# Fitting a nanobody to a Tumebacillus dehydratase

How does a binder cover a surface where greasy side chains alternate with charged ones? This site on 3-hydroxyacyl-ACP dehydratase from Tumebacillus mixes valine, isoleucine and leucine with glutamate and arginine along its strands, next to a largely nonpolar helical patch. All structures and binding outcomes here are computed, not measured.

Target sequence: MDVKSILPHRAPFLFVAEVVEILPMERAEAISNLPSEAVQDNTVPLWYAAEFLAQTGALAVLAGRPGGERTLMTGIEGMRLLTEVPADRPLRAEVTVLGEKRGMGKRRGQVWQGATLVAEGVIWYARTWS

Starting nanobody: QVQLVESGGGLVQAGGSLTLSCVASGRTSSILLMGWFRQAPGKEREFVAAINWRRGRTNYADSVKGRFTISRDDAKNTVYLQMNSLKPEETAVYYCAAFGVRIGPDGLIPKWYWGQGTQVTVSS

Computed backbone of the complex, before any changes:
Amino acid sequence: MDVKSILPHRAPFLFVAEVVEILPMERAEAISNLPSEAVQDNTVPLWYAAEFLAQTGALAVLAGRPGGERTLMTGIEGMRLLTEVPADRPLRAEVTVLGEKRGMGKRRGQVWQGATLVAEGVIWYARTWS
Amino acid sequence: QVQLVESGGGLVQAGGSLTLSCVASGRTSSILLMGWFRQAPGKEREFVAAINWRRGRTNYADSVKGRFTISRDDAKNTVYLQMNSLKPEETAVYYCAAFGVRIGPDGLIPKWYWGQGTQVTVSS
Repeated sequence: MDVKSILPHRAPFLFVAEVVEILPMERAEAISNLPSEAVQDNTVPLWYAAEFLAQTGALAVLAGRPGGERTLMTGIEGMRLLTEVPADRPLRAEVTVLGEKRGMGKRRGQVWQGATLVAEGVIWYARTWS
Repeated sequence: QVQLVESGGGLVQAGGSLTLSCVASGRTSSILLMGWFRQAPGKEREFVAAINWRRGRTNYADSVKGRFTISRDDAKNTVYLQMNSLKPEETAVYYCAAFGVRIGPDGLIPKWYWGQGTQVTVSS
């Protein structure tokens, strides 16, 4: 699935309110801002979950290579909402780096609300130098 | 902006111990991770250890696991690296580093802060 089919064209807002854990090139876990600050609906759309996972996973990857490299989300795979997700509570993301080769890689992500898994997917990325 | 100042380097015999300190000042609320890198003459700067700023979870290079311990004093914005059982090949300049991010047009932009470095010399 092409990233552009899910995410808005403009630059995203920072959705990460609190970082729970960063293990460089291994995993990251974060708590979101309230989704209602970024969406008008009472529920969280798929694009919000995808971007929140992308930002959370980028923490692990960016922390692995000092020197100002960036990452670009290049694709998503199997990204879906598993339930209706209320927008008036924060989300928690868990992202695991699955591997990287020649500056390209993928991460598995899960989004939780309380004890409920509410979204999941795989995020492809590439490192860039600008 | 964040400034990092290291201290505690010096000369030590192989098998000995040293403790490095790094004091962070400035906009430290933006720091997510702090840690240590080192650079021996003629080599690339390499990761040594890191600590997650809020939750305290630690991560180490394989070469130092079990011998080095990273810790922090949140009240003083200070990170420590306790180095035990030092080996001559660990002679290097040790750099304190802090990692943060900000939002940019295409996602997160990494921001790294570096200290000036402190020399550690391990003699045979």

Numbering runs sequentially along each chain, without an antibody scheme. Residues belong to the binder unless marked as the target's. Each step modifies the current lead, the best design so far.

## CDR2 and the target strand

N52 in CDR2 rests against target E21 and I22 and hydrogen-bonds to the latter's backbone. Is N52S positive, negative or neutral for affinity?

Positive, the prediction says, and it becomes the current lead. Serine hydrogen-bonds to target E21, and the nanobody shifts. L33, F47 and A50 now meet target P24, while R55 leaves target E18 and V20, and F99 leaves target L62. The shorter side chain may permit a better overall seating.

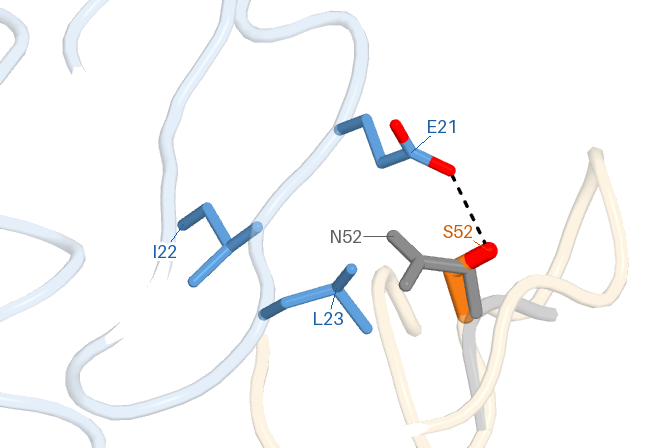
N52S near target E21, I22 and L23, with the old binder laid onto the new pose, the old side chain gray, the new one orange and target residues blue. Dashes in these pictures mark polar contacts in a single prediction; the text follows the consensus of the predictions, so the two can differ.

## CDR1 and CDR3

G107 in CDR3 only grazes target L14. Is there any binding benefit from G107S?

None: it is a predicted liability and is dropped. Serine makes the same faint contact, so the contacts do not explain the loss.

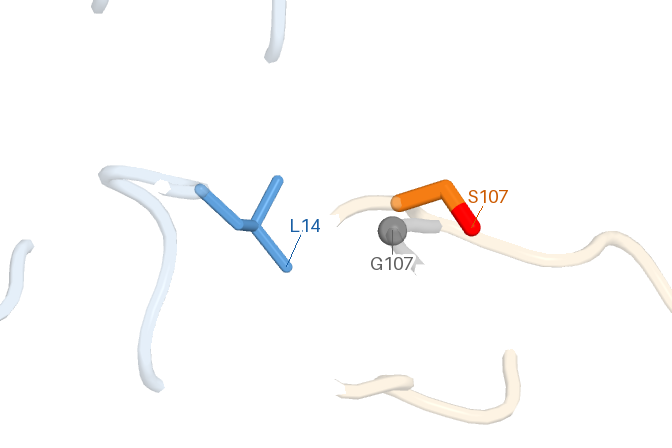
G107S beside target L14.

L33 in CDR1 lies against target I22 and P24, while G107 skims target L14. What is the expected effect of L33A+G107S?

The pair is expected to enhance binding, and both changes are kept. A33 retains only target P24, and S107 remains marginal. F37 gains target G64 and R57 trades target L23 for R27, while F47 and L108 lose target P24 and Q55, respectively. Since G107S alone is unfavorable, the benefit seems to depend on alanine, perhaps because it relieves crowding.

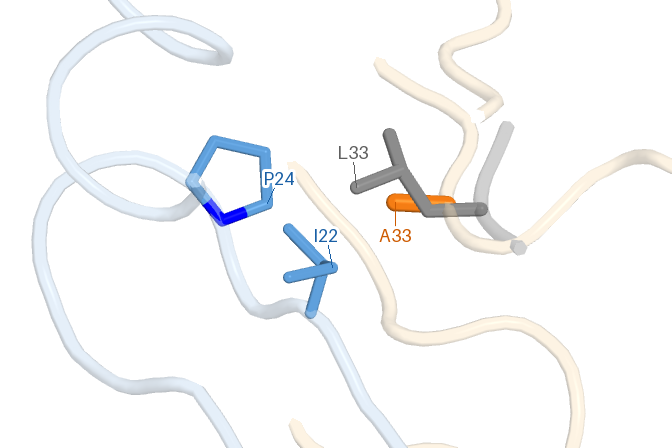
L33A beside target I22 and P24.

In CDR3, I109 has no lasting target contact, while W112 covers target L62, A63 and P66. Is I109N+W112I a stronger binder than the current lead?

Yes, it is predicted to be stronger and takes the lead. N109 stays clear of the target, and I112 meets target E69. F99 moves from target I22 to P24 and L62, and F37 from target P66 to A63. Removing tryptophan may let these neighbors repack, but neither change is tested alone.

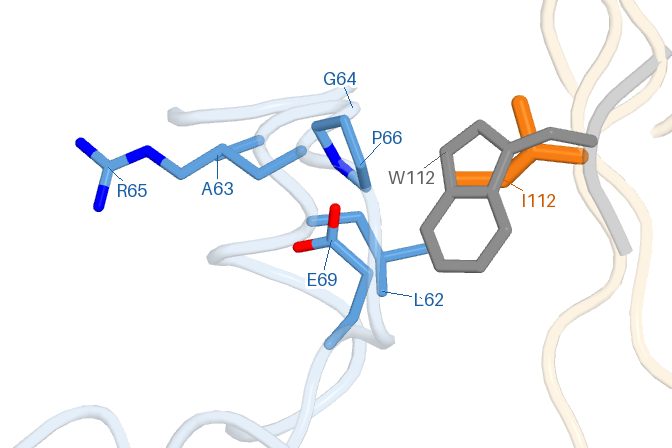
W112I with target L62, A63, G64, R65, P66 and E69.

## CDR1 and CDR2 along the strands

L32 in CDR1 nestles against target V19 and I22. Would you rate L32F positive, negative or neutral for affinity?

Negative, as modelled, so leucine stays. Phenylalanine reaches both of the same partners, leaving the loss unexplained by contacts alone. A flat ring may fit them less well than a branched chain.

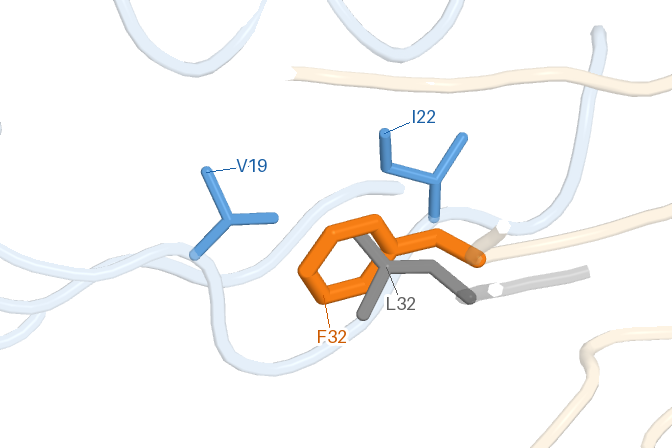
L32F against target V19 and I22.

L32 touches target V19 and I22, while R57 in CDR2 forms a salt bridge with target E21 and lies against the like-charged target R27. Does L32D+R57L offer any binding benefit?

None: the predicted loss is large, and the lead is unchanged. D32 loses target V19, and L57 merely brushes target E21 and L23. Placing a charge on a nonpolar patch and removing a salt bridge could both contribute.

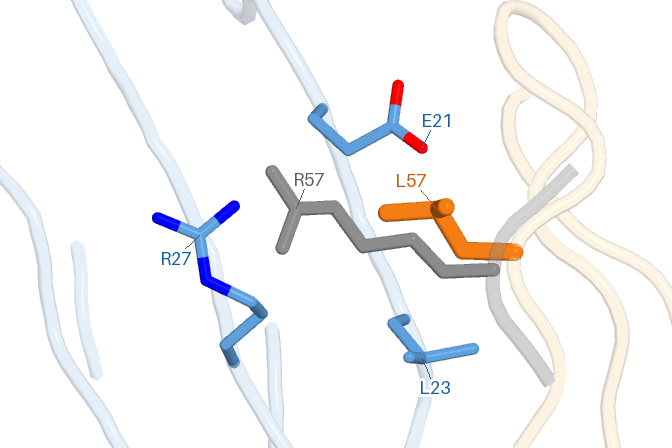
R57L near target E21, L23 and R27.

W53 in CDR2 makes no consistent contact with the target. What effect should we expect from W53L?

Essentially no effect on binding is expected, and tryptophan stays. Leucine also finds no steady partner, suggesting that this side chain contributes little to the interface.

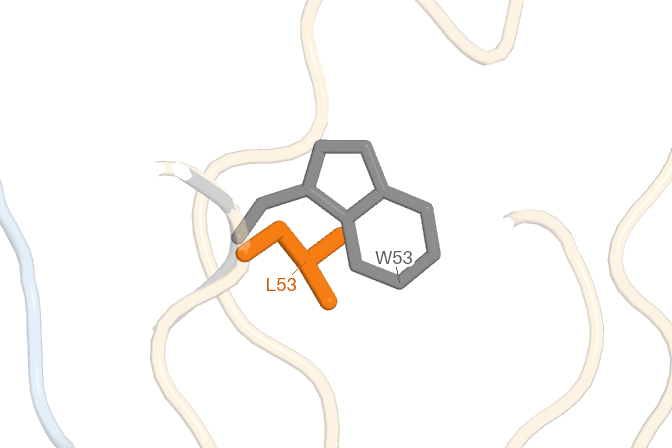
W53L, with no target residue close enough to draw.

L32 lies across target V19 and I22. Does L32N bind more strongly than the current lead?

No, it is computed to be weaker and is set aside. Asparagine keeps target I22 but loses V19. Although close to leucine in size, its polar amide is probably a poor match for these hydrocarbon side chains.

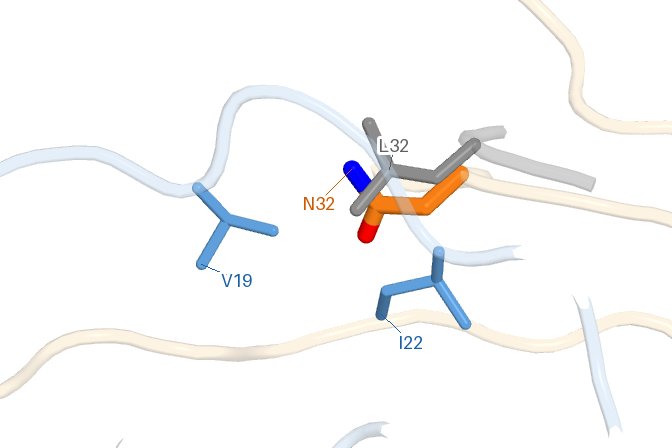
L32N beside target V19 and I22.

R57 pairs with target E21 and leans on target R27, while S107 in CDR3 just reaches target L14. Is R57W+S107K positive, negative or neutral for affinity?

Negative, by prediction, and neither change is kept. W57 still touches target R27 but cannot form the salt bridge, and K107 remains peripheral. The lost charge pair is a plausible cause, though lysine's share is unknown.

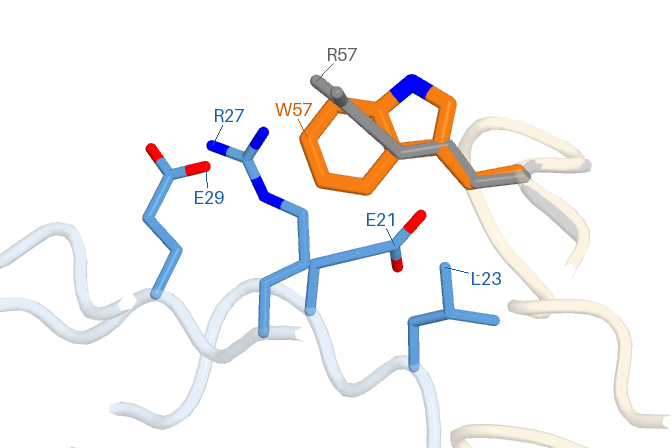
R57W among target E21, L23, R27 and E29.

R57 faces both attraction from target E21 and possible repulsion from target R27. What is R57V alone expected to do?

It is expected to diminish binding sharply, so arginine stays. Valine contacts target L23 instead, and S52 loses its contact with that residue. This isolated change suggests that arginine's reach and salt bridge outweigh the nearby like charge, consistent with the leucine and tryptophan variants.

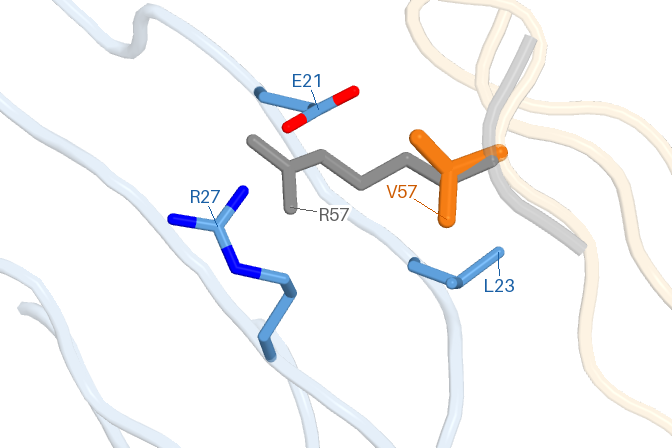
R57V near target E21, L23 and R27.

L32 presents a branched hydrocarbon to target V19 and I22. Is anything gained from L32R?

No, it is a predicted liability and is discarded. Arginine holds only target I22, V101 also loses target V19, and F37 loses target A63. Taken together, the variants here suggest that both leucine's shape and its nonpolar character matter.

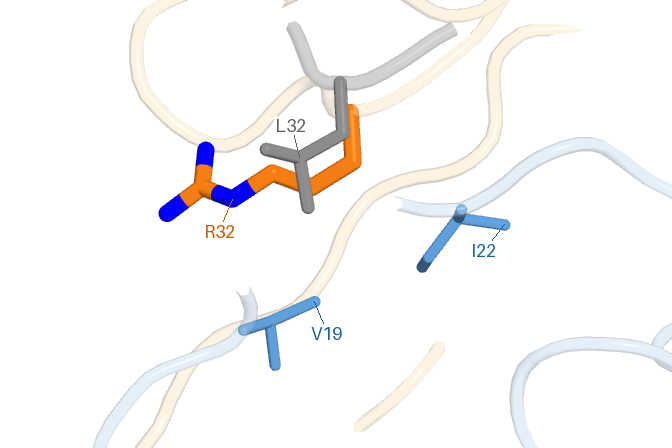
L32R beside target V19 and I22.

## CDR3 and its neighbors

In CDR3, I103 rests on target E18, and G104 lightly touches target L14. Is I103V+G104I a stronger binder than the current lead?

No, it is predicted to be far weaker, and the lead stands. V103 contacts target L14 instead of E18, I104 adds no firm contact, and L108 gains target Q55. These differences hardly explain so large a loss. Replacing flexible glycine might strain the loop, but the two effects cannot be separated.

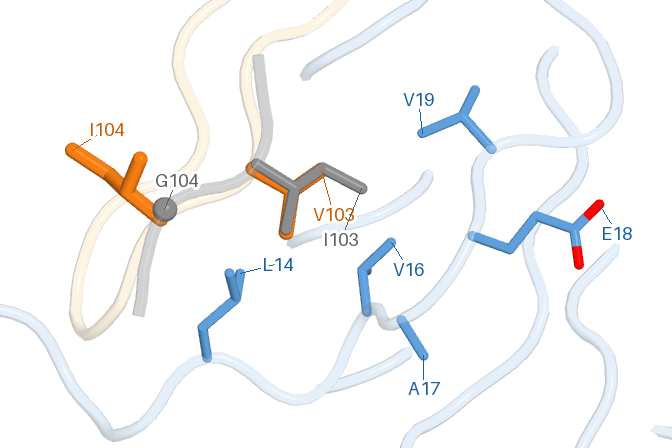
I103V+G104I with target L14, V16, A17, E18 and V19.

F99 in CDR3 spans target P24 and L62. How would you rate F99I for affinity: positive, negative or neutral?

Positive, as computed, and it becomes the current lead. Isoleucine keeps target P24 and exchanges target L62 for I22. F47 regains target P24 as A33 loses it, L108 reaches target Q55, and F37 moves from target A63 and G64 to P66. The compact branched chain may suit the strand better and let its neighbors settle.

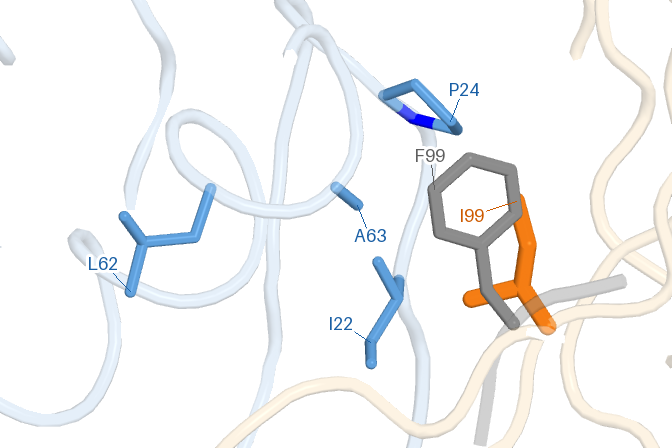
F99I with target I22, P24, L62 and A63.

A33 in CDR1 now only skims target I22, as S107 does target L14. Is there any binding benefit from A33L+S107G, which restores the starting residues?

None: it is a large predicted liability and is dropped. The nanobody cannot be placed reliably on the target, so there are no new contacts to interpret. Crowding by leucine would agree with the earlier result at position 33, but this step does not isolate it.

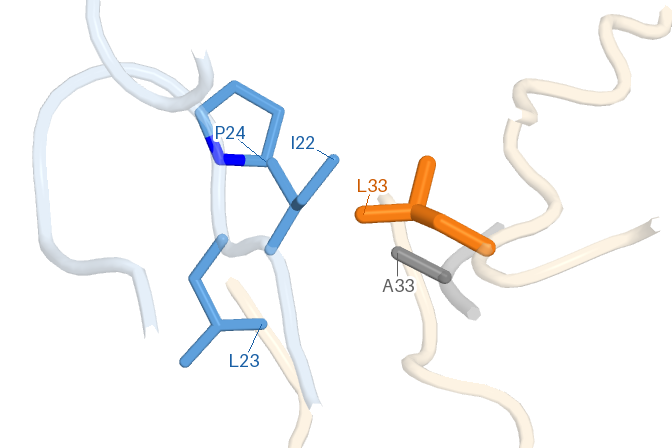
A33L with target I22, L23 and P24.

P105 in CDR3 makes only glancing contact with target L14. What is the expected effect of P105L?

Binding is expected to stay about the same, and proline is retained. Leucine engages target L14 no more firmly, so its extra nonpolar surface probably goes unused.

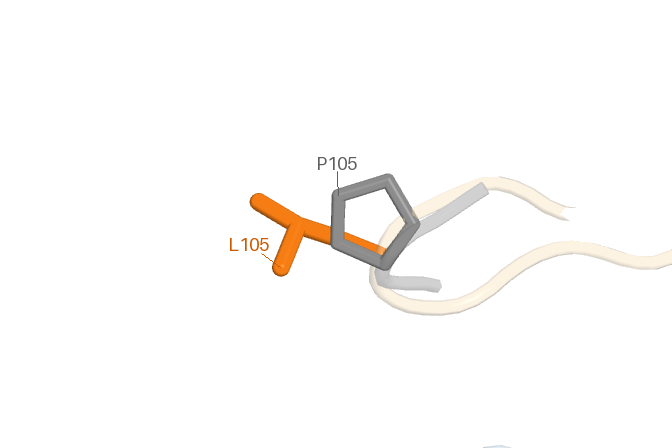
P105L, with no target residue near enough to show.

## The whole interface

The best design is the lead established by F99I, carrying L33A+N52S+F99I+G107S+I109N+W112I. It is predicted to bind far better than the starting nanobody, and its interface is modelled with confidence.

Final nanobody: QVQLVESGGGLVQAGGSLTLSCVASGRTSSILAMGWFRQAPGKEREFVAAISWRRGRTNYADSVKGRFTISRDDAKNTVYLQMNSLKPEETAVYYCAAIGVRIGPDSLNPKIYWGQGTQVTVSS

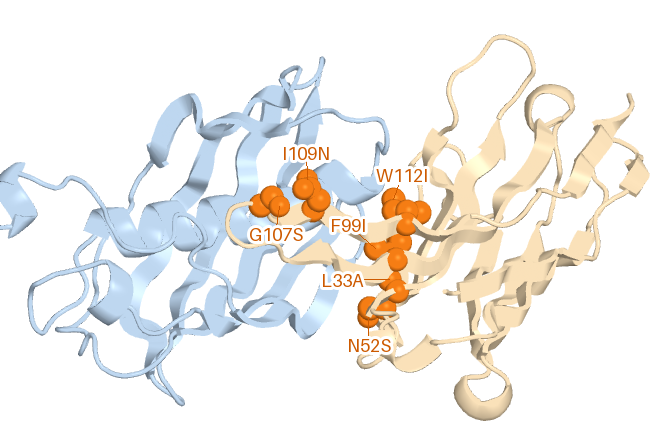
The whole final complex, with the target pale blue, the binder pale orange and side chains that differ from the start as orange spheres.

## What this target wants

The predictions favor branched nonpolar side chains along the strand: L32 on target V19 and I22, I99 on target I22 and P24, and V101 on target V19. Beside them, they favor a small hydrogen-bonding serine at 52 and a long, positive arginine at 57, both engaging target E21, with a small residue at 33.

Other modelled contacts come from positions never varied. L108 and P110 cover the target helix, F47 and A50 meet target P24, and F37 and W114 lie on target P66, alongside the introduced I112. Salt bridges join R55 to target E21 and E29, and E44 to target R65.

Positions 53 and 105 tolerate leucine without predicted gain. The predictions disfavor aromatic, polar or charged replacements at 32, nonpolar replacements at 57, I103V+G104I, and restoring leucine at 33 together with glycine at 107.